The starting design is an antibody Fv set against an Lrp/AsnC family transcriptional regulator from the Rhizobium/Agrobacterium group. Every structure and effect described here is a computed prediction, untested by experiment.

Target: MKPIFVQLRCAPGKTYEVADAIYKTELVSELYSTSGDWDLLLKIYLPEGEEIGKFVNEKIASIAGIERSLTTLTFTAF

Starting design: VH: EVQLQQSGAELVRPGASVKLSCTASGFTFTNDAAHWVKQRPEQGLEWIGRILIQRGITRYAPKFQDKATITADTSSNTAYLQLSSLTSEDTAVYYCTRSLPEFLRVMGYWGQGTTLTVSS VL: DIQMTQTTSSLSASLGDRVTISCRASQDVSGFLNWYQQKPDGTVKLLIYYASNLQSGVPSRFSGSGSGTDYSLTISNLEQEDIATYFCQQSNKYPSTFGGGTKLEIK

The predicted pose of the binder on its target:
Amino acid sequence: MKPIFVQLRCAPGKTYEVADAIYKTELVSELYSTSGDWDLLLKIYLPEGEEIGKFVNEKIASIAGIERSLTTLTFTAF
Amino acid sequence: EVQLQQSGAELVRPGASVKLSCTASGFTFTNDAAHWVKQRPEQGLEWIGRILIQRGITRYAPKFQDKATITADTSSNTAYLQLSSLTSEDTAVYYCTRSLPEFLRVMGYWGQGTTLTVSS
Amino acid sequence: DIQMTQTTSSLSASLGDRVTISCRASQDVSGFLNWYQQKPDGTVKLLIYYASNLQSGVPSRFSGSGSGTDYSLTISNLEQEDIATYFCQQSNKYPSTFGGGTKLEIK
Repeated sequence: MKPIFVQLRCAPGKTYEVADAIYKTELVSELYSTSGDWDLLLKIYLPEGEEIGKFVNEKIASIAGIERSLTTLTFTAF
Repeated sequence: EVQLQQSGAELVRPGASVKLSCTASGFTFTNDAAHWVKQRPEQGLEWIGRILIQRGITRYAPKFQDKATITADTSSNTAYLQLSSLTSEDTAVYYCTRSLPEFLRVMGYWGQGTTLTVSS
Repeated sequence: DIQMTQTTSSLSASLGDRVTISCRASQDVSGFLNWYQQKPDGTVKLLIYYASNLQSGVPSRFSGSGSGTDYSLTISNLEQEDIATYFCQQSNKYPSTFGGGTKLEIK
């Protein structure tokens, strides 16, 4: 089962609040704060057949304090 | 390899409290959960609750909300289940589990079980 | 709460047989359905998670299938070590709930 990665840009001052909300969802395997244009990086395992766009939109991007998200699909693990 | 070792059998009187322990070895996960499960022969398996280990956030089945307290000590890799105001209905085998790192609600690894007997 | 039903409480089969154990949820669990094996000595281990994913170290003769409310565990080529009770569990909504179990005996 391959993960997807989601990067989040949070509203100023909201990164810890968003991270706490994501942690409490129990939907992410790994969660990191990051430098640069993005504030958080999420590693998420989705079950086969799950609609990725709907999942991210409904379960992640809906959390208050998120301004932008970028979902990266994975194909091959080396 | 992941191994869970639970504390030994307990024989206690009604009205007392008991604290069961479960120590994990071989874990280096950054995010995981410990779940507790009760088994009585006629009632099957019942999920008691879980703790999100790293931040200590708990969730309980409504039936156990006023009966059970789940805690963890990350320094010793040990999870605990405390049961209060014991009655004969609490006589059961109690399993601790640790989640899969991919899915925190999946009980990936199981301890050997601890038998609790509540008797007058 | 989501009620999980395993209508077959006991099942007897021969070595080498293929058996299928059914599990039904009272409402859609969206594939968040796991299978556990409990040996007679009380040892429990995860077999299948999220309906069809085989846990590491579990023999490939175990497989899971289903969606929505209806799920099943299939054991092909039964071996003596497969004597156990098999439980389904939904992990879609709290409180997590288990089926009543299916005890498998080998003739």

Numbering is sequential along each chain. Binder residues are marked heavy or light, and unmarked residues are the target's.

CDR-H2 lies along a target helix, where heavy R55 pairs with D20, heavy L52 meets Y23, and heavy I57 covers Y23 and K24. In the adjoining loop, E26 forms salt bridges with heavy R50 and R105 and a hydrogen bond with light Y94. CDR-H3 reaches M1, S29 and Y45, while light Y50 rests against P47. Each round is compared with the parent, the best design so far.

## Round 1: heavy T30P

Heavy T30P is predicted to leave binding about as it is. This CDR-H1 threonine only grazes S29 and E30, and proline makes no lasting contact. The backbone hydrogen bond from heavy P101 to S29 also goes, at little apparent cost. The parent stays.

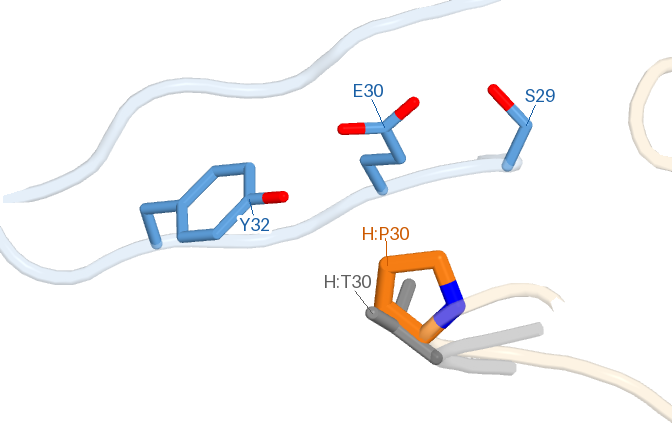
Heavy T30P near target S29, E30 and Y32, with the old side chain gray, the new one orange and target residues blue. Each close-up shows one of several predicted models, with close polar atoms joined by dashes; the description keeps to bonds found in a majority of the models.

## Round 2: heavy T30K

Taken on its own, heavy T30K appears roughly neutral in the model. Lysine could in principle pair with E30 but finds no steady partner. Two such different replacements suggest that the position contributes little, and threonine is retained.

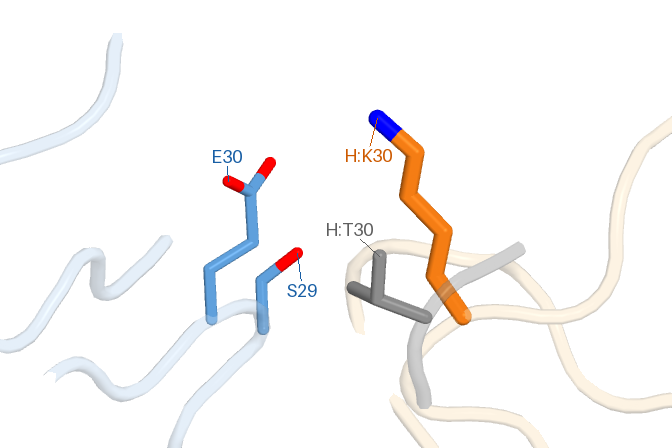
Heavy T30K near target S29 and E30.

## Round 3: heavy I57L/R105S

The heavy I57L/R105S mutant is expected to bind far less avidly than the parent. It cannot be placed reliably on the target, so its contacts are unknown. Serine is too short and uncharged to replace the salt bridge to E26, but reshaping the side chain over Y23 and K24 may also contribute. Both swaps are dropped.

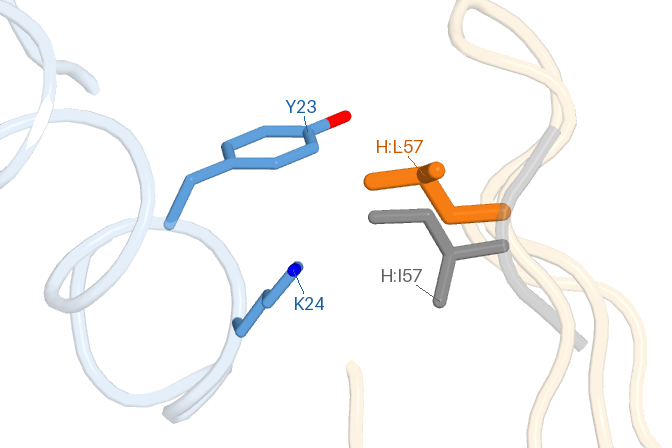
Heavy I57L beside target Y23 and K24.

## Round 4: light Y50H

The computed effect of light Y50H on binding is a reduction. Histidine still meets P47 from CDR-L2, and the heavy P101 bond to S29 is lost. Since round 1 tolerates that loss, the likelier cause is a smaller, more polar ring against the proline. Tyrosine stays.

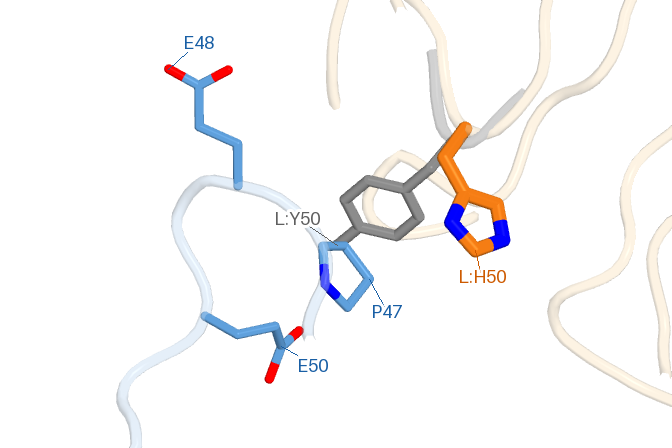
Light Y50H near target P47, E48 and E50.

## Round 5: heavy L52F/I57V

Heavy L52F/I57V is predicted to weaken binding. Both original side chains touch Y23, and no dependable arrangement emerges for their replacements. Phenylalanine might crowd Y23 and E26, or valine might cover too little of the helix. Neither is kept.

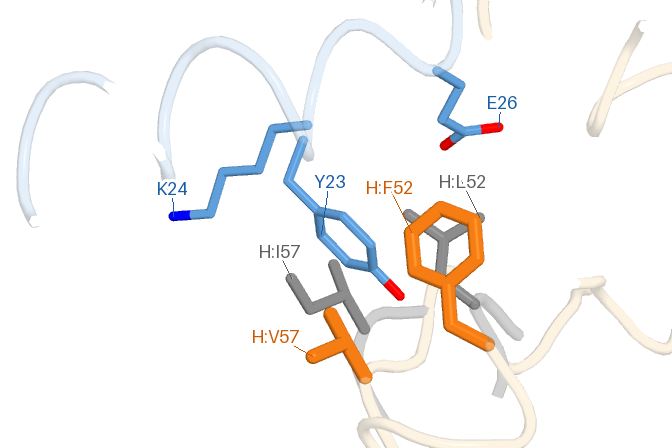
Heavy L52F/I57V beside target Y23, K24 and E26.

## Round 6: heavy R55P/P101K

Together, heavy R55P/P101K appear to disfavor binding strongly in the model. The complex is too uncertain to show new contacts. Proline cannot reproduce arginine's salt bridge to D20, and adding a proline to CDR-H2 while removing one from CDR-H3 could reshape both loops. The parent stands.

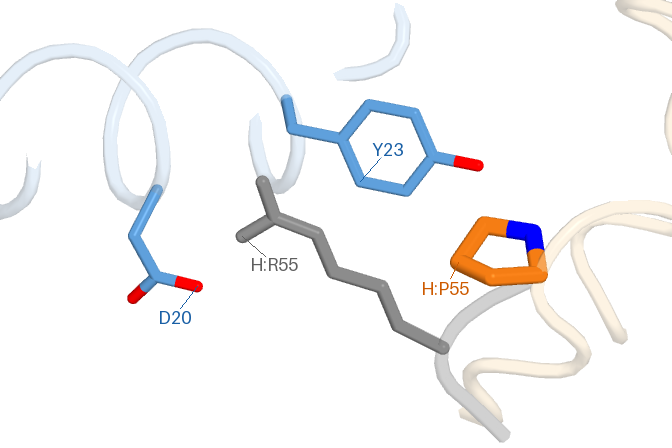
Heavy R55P beside target D20 and Y23.

## Round 7: heavy E102D

The heavy E102D mutant is predicted to bind far more avidly than the parent. Glutamate lies against Y45. Aspartate, one methylene shorter, keeps that contact and also nestles against S29 with a hydrogen bond, despite the like charge of E30 nearby.

Heavy R50 settles against E26, and heavy R105 gains contact with L27 and a hydrogen bond to the T25 backbone. Backbone-mediated bonds from heavy N31, R55 and P101 disappear. The shorter acid seems to let the interface reseat, and this design becomes the parent.

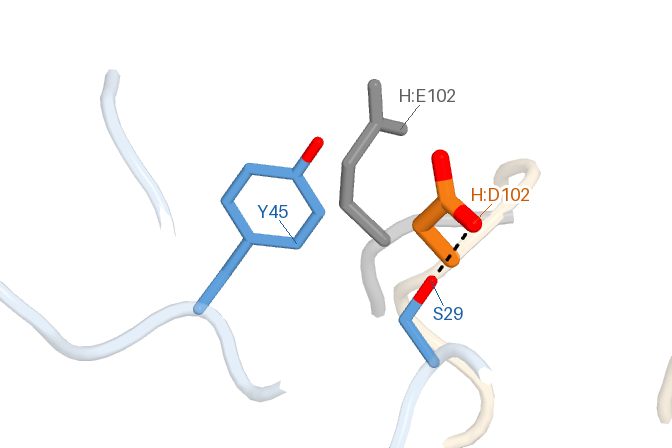
Heavy E102D beside target S29 and Y45.

## Round 8: light G31N/Y50E

The modelled effect of light G31N/Y50E is a large reduction in binding. In CDR-L1, asparagine turns a glancing touch on P47 into real contact and bonds to the E48 backbone. However, light Y50 now spans M1, L46 and P47, and glutamate reaches only P47. Placing a charge on this nonpolar patch plausibly outweighs the new bond. Both swaps are discarded.

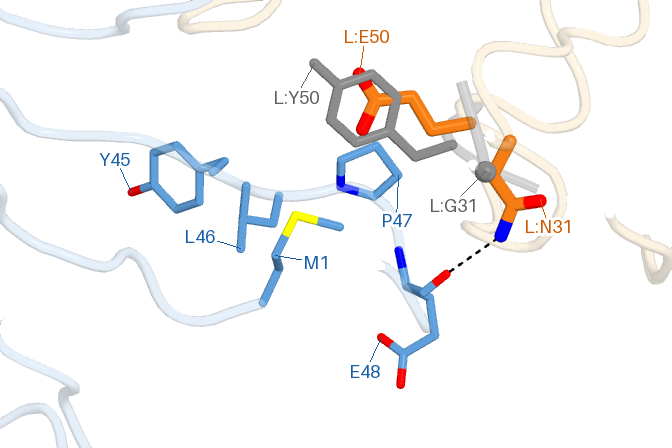
Light G31N/Y50E near target M1, Y45, L46, P47 and E48.

## Round 9: light N53R/Y94L

Light N53R/Y94L is predicted to weaken binding sharply. Arginine touches M1 just as asparagine does, but leucine in CDR-L3 hardly reaches E26 and lacks a hydroxyl to bond with it. That is the visible loss, though the added charge in CDR-L2 could share the blame. The parent is unchanged.

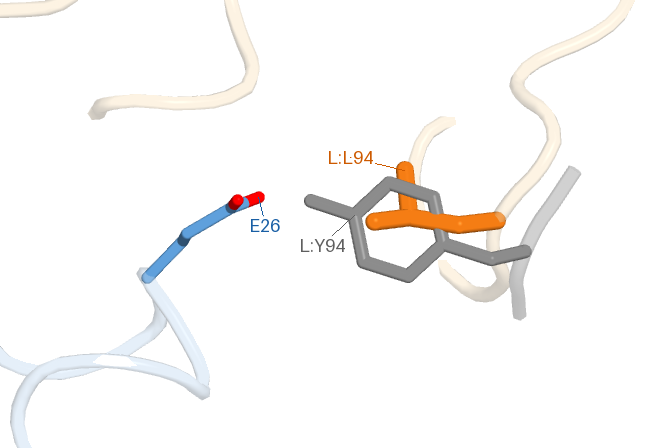
Light Y94L beside target E26.

## Round 10: heavy Q54R/I57F

As a pair, heavy Q54R/I57F appear to favor binding in the model. Where glutamine only brushes Y23, heavy R54 forms a backbone-mediated hydrogen bond with it. Phenylalanine keeps isoleucine's contacts with Y23 and K24 and extends to D20, as suits a broad ring lying along a helix. Either swap may supply the gain, and both carry forward.

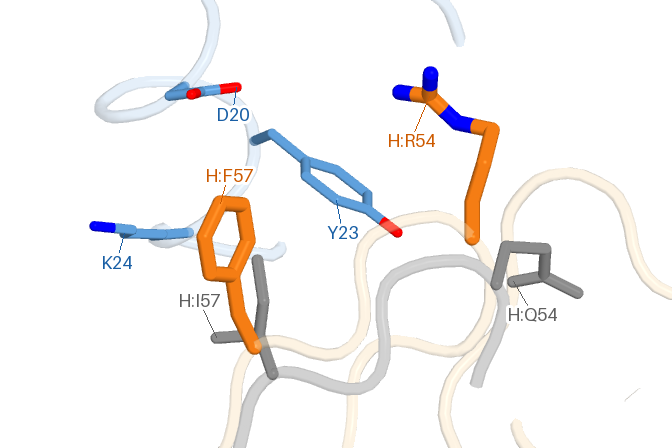
Heavy Q54R/I57F beside target D20, Y23 and K24.

## Round 11: heavy R105H and light Y50L

The heavy R105H/light Y50L mutant is expected to bind about as well as the parent. Histidine touches E26 but gives up T25 and L27, while removing a full positive charge near K59. Leucine keeps M1 and P47, losing L46. Heavy L104 gains Y23, and heavy L52 and light Y94 leave E26. Gains and losses may cancel, and the parent stays.

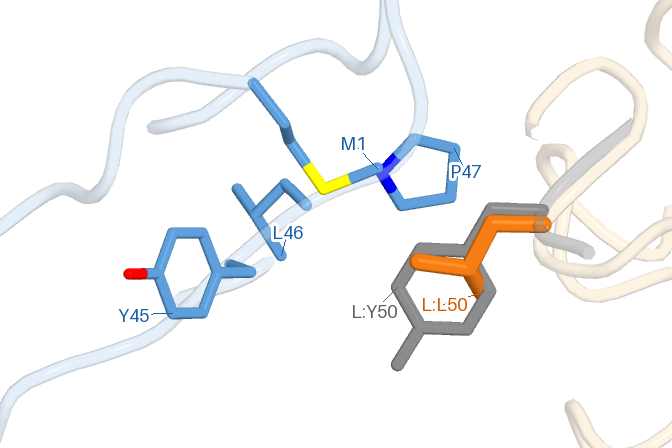
Light Y50L near target M1, Y45, L46 and P47.

## Round 12: heavy F57V/F103N

The predicted effect of heavy F57V/F103N is a steep fall in binding. Valine retains only K24, and the heavy R54 bond to Y23 disappears. Asparagine scarcely reaches M1 and Y45, which the CDR-H3 phenylalanine covers. Lost packing at both sites is the likely cause, so both rings remain.

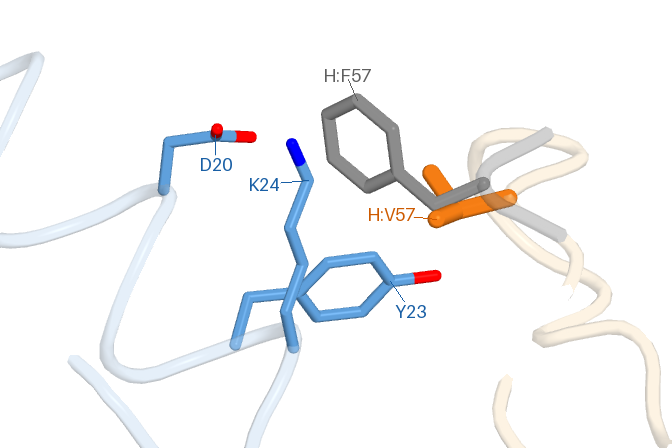
Heavy F57V beside target D20, Y23 and K24.

## Round 13: heavy R54H and light Y50H

Heavy R54H/light Y50H is computed to weaken binding. Heavy H54 merely skims Y23, without the hydrogen bond, and light H50 holds P47 but loses M1 and L46. Round 4 suggests that the light swap could account for the decline alone. Neither is adopted.

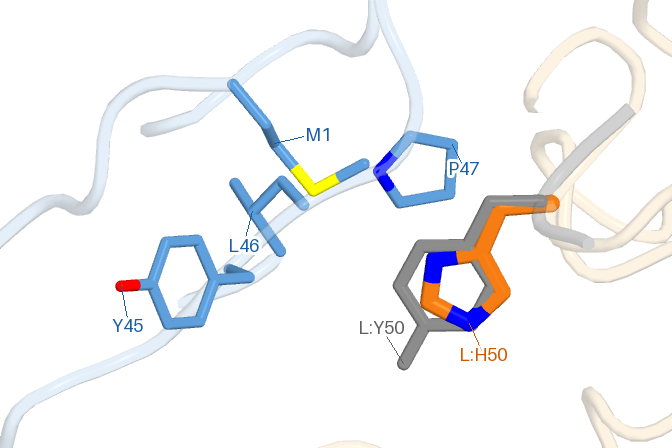
Light Y50H near target M1, Y45, L46 and P47.

## Round 14: heavy F57H/L104F

In combination, heavy F57H/L104F appear about neutral for predicted binding. Histidine keeps a ring over Y23 and K24 and trades packing against D20 for a hydrogen bond. Phenylalanine meets E26 as leucine does, and heavy R105 gains a salt bridge there. The added polar contacts bring no net benefit, so the parent stands.

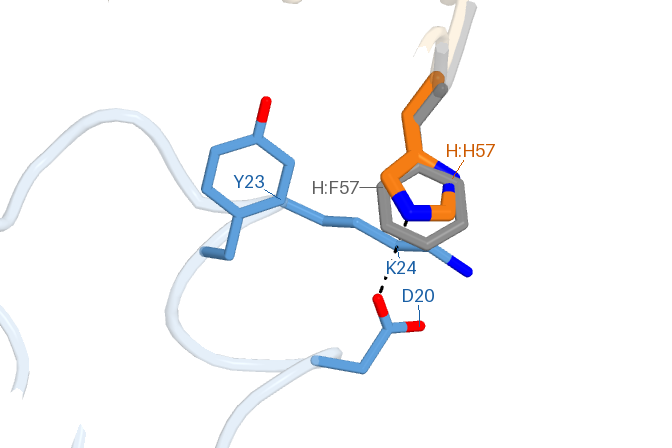
Heavy F57H beside target D20, Y23 and K24.

## Round 15: heavy H35R/R55K

The heavy H35R/R55K mutant is expected to bind more avidly than the parent. The CDR-H1 histidine is at the limit of contact with E26, whereas the longer, charged arginine forms a salt bridge. Light Y94 loses its hold on E26. Lysine preserves both the D20 salt bridge and the Y23 contact, which makes the new ion pair the likelier source of the gain, though it is not tested alone. Both swaps enter the parent.

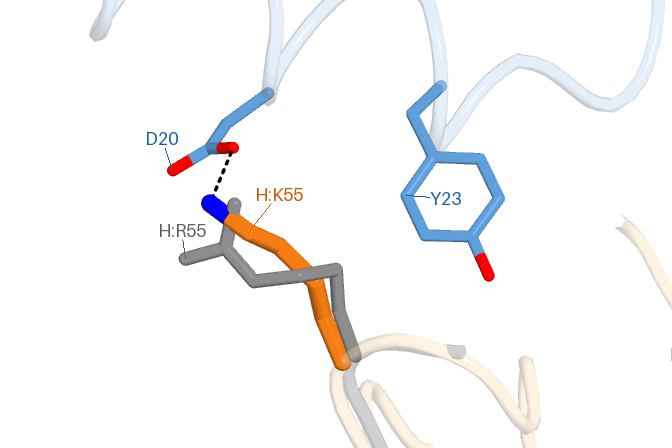
Heavy R55K beside target D20 and Y23.

## Round 16: heavy F103Y/R105Y

The modelled effect of heavy F103Y/R105Y on binding is a large reduction. Heavy Y103 keeps Y45 but loses M1, and heavy Y105 lies against E26 and L27 without bonding to the T25 backbone. Heavy L52 gains K24, but light F32 leaves P47 and light N53 leaves M1. The new tyrosines may unsettle the neighboring light chain, and both are rejected.

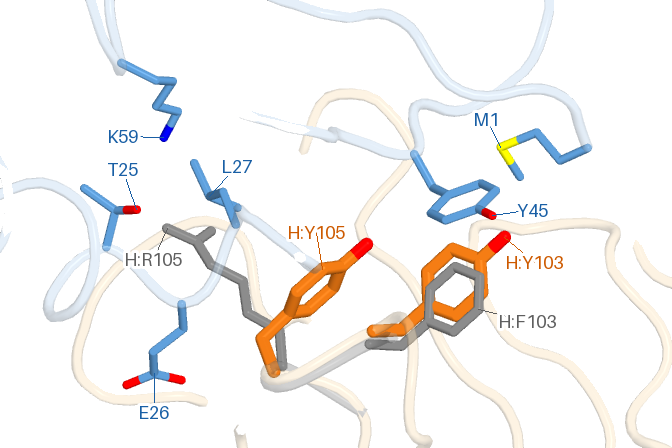
Heavy F103Y/R105Y near target M1, T25, E26, L27, Y45 and K59.

## Round 17: heavy K55I and light S30R

Heavy K55I/light S30R is predicted to weaken binding. Replacing a marginal CDR-L1 serine, arginine forms salt bridges with E50 and E58, though close to the positive K59. Isoleucine keeps Y23 but cannot pair with D20. Heavy L52 gains K24, yet heavy R50 and R54 lose their bonds to the helix and heavy F57 leaves D20. The new ion pairs apparently fail to offset a loosened CDR-H2, and the parent stays.

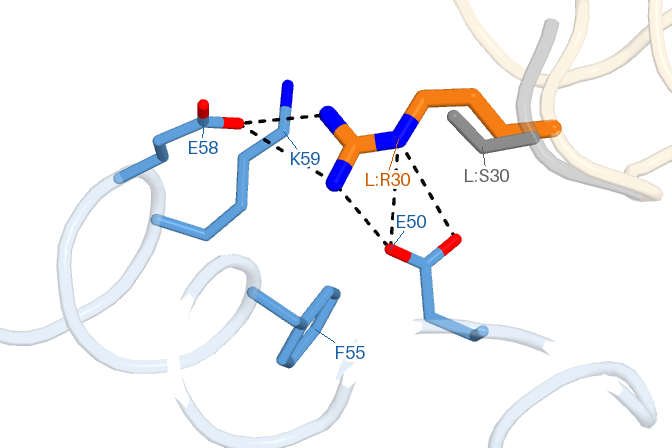
Light S30R near target E50, F55, E58 and K59.

## What the target favors

The best design comes from round 15 and carries heavy H35R/Q54R/R55K/I57F/E102D. It is predicted to bind far better than the start, with a confidently modelled interface.

Final design: VH: EVQLQQSGAELVRPGASVKLSCTASGFTFTNDAARWVKQRPEQGLEWIGRILIRKGFTRYAPKFQDKATITADTSSNTAYLQLSSLTSEDTAVYYCTRSLPDFLRVMGYWGQGTTLTVSS VL: DIQMTQTTSSLSASLGDRVTISCRASQDVSGFLNWYQQKPDGTVKLLIYYASNLQSGVPSRFSGSGSGTDYSLTISNLEQEDIATYFCQQSNKYPSTFGGGTKLEIK

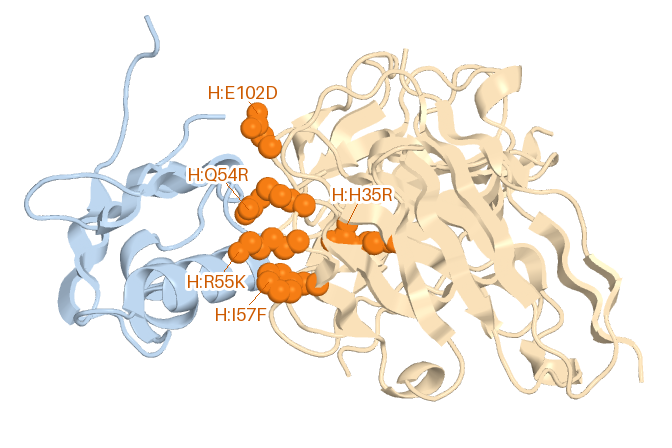
The final complex, with the target pale blue, the binder pale orange and side chains that differ from the start as orange spheres.

The predictions favor positive charge opposite two target acids: heavy R35 and R50 at E26, and lysine or arginine at heavy 55 for D20. Around Y23 they favor heavy L52 and R54, with a ring at heavy 57, where histidine also seems tolerated.

In CDR-H3, the clearest single preference is aspartate over glutamate at heavy 102, beside S29 and Y45. Heavy F103 covers M1 and Y45, and heavy R105 lies along T25 to L27. The patch formed by M1, L46 and P47 suits a large, mostly nonpolar side chain at light 50, namely tyrosine or possibly leucine.

The predictions argue against histidine at light 50 and, less directly because these swaps come in pairs, against glutamate there, valine at heavy 57, uncharged residues at heavy 55 and replacing heavy F103. New polar contacts at the rim do not appear to repay the loss of these central ones.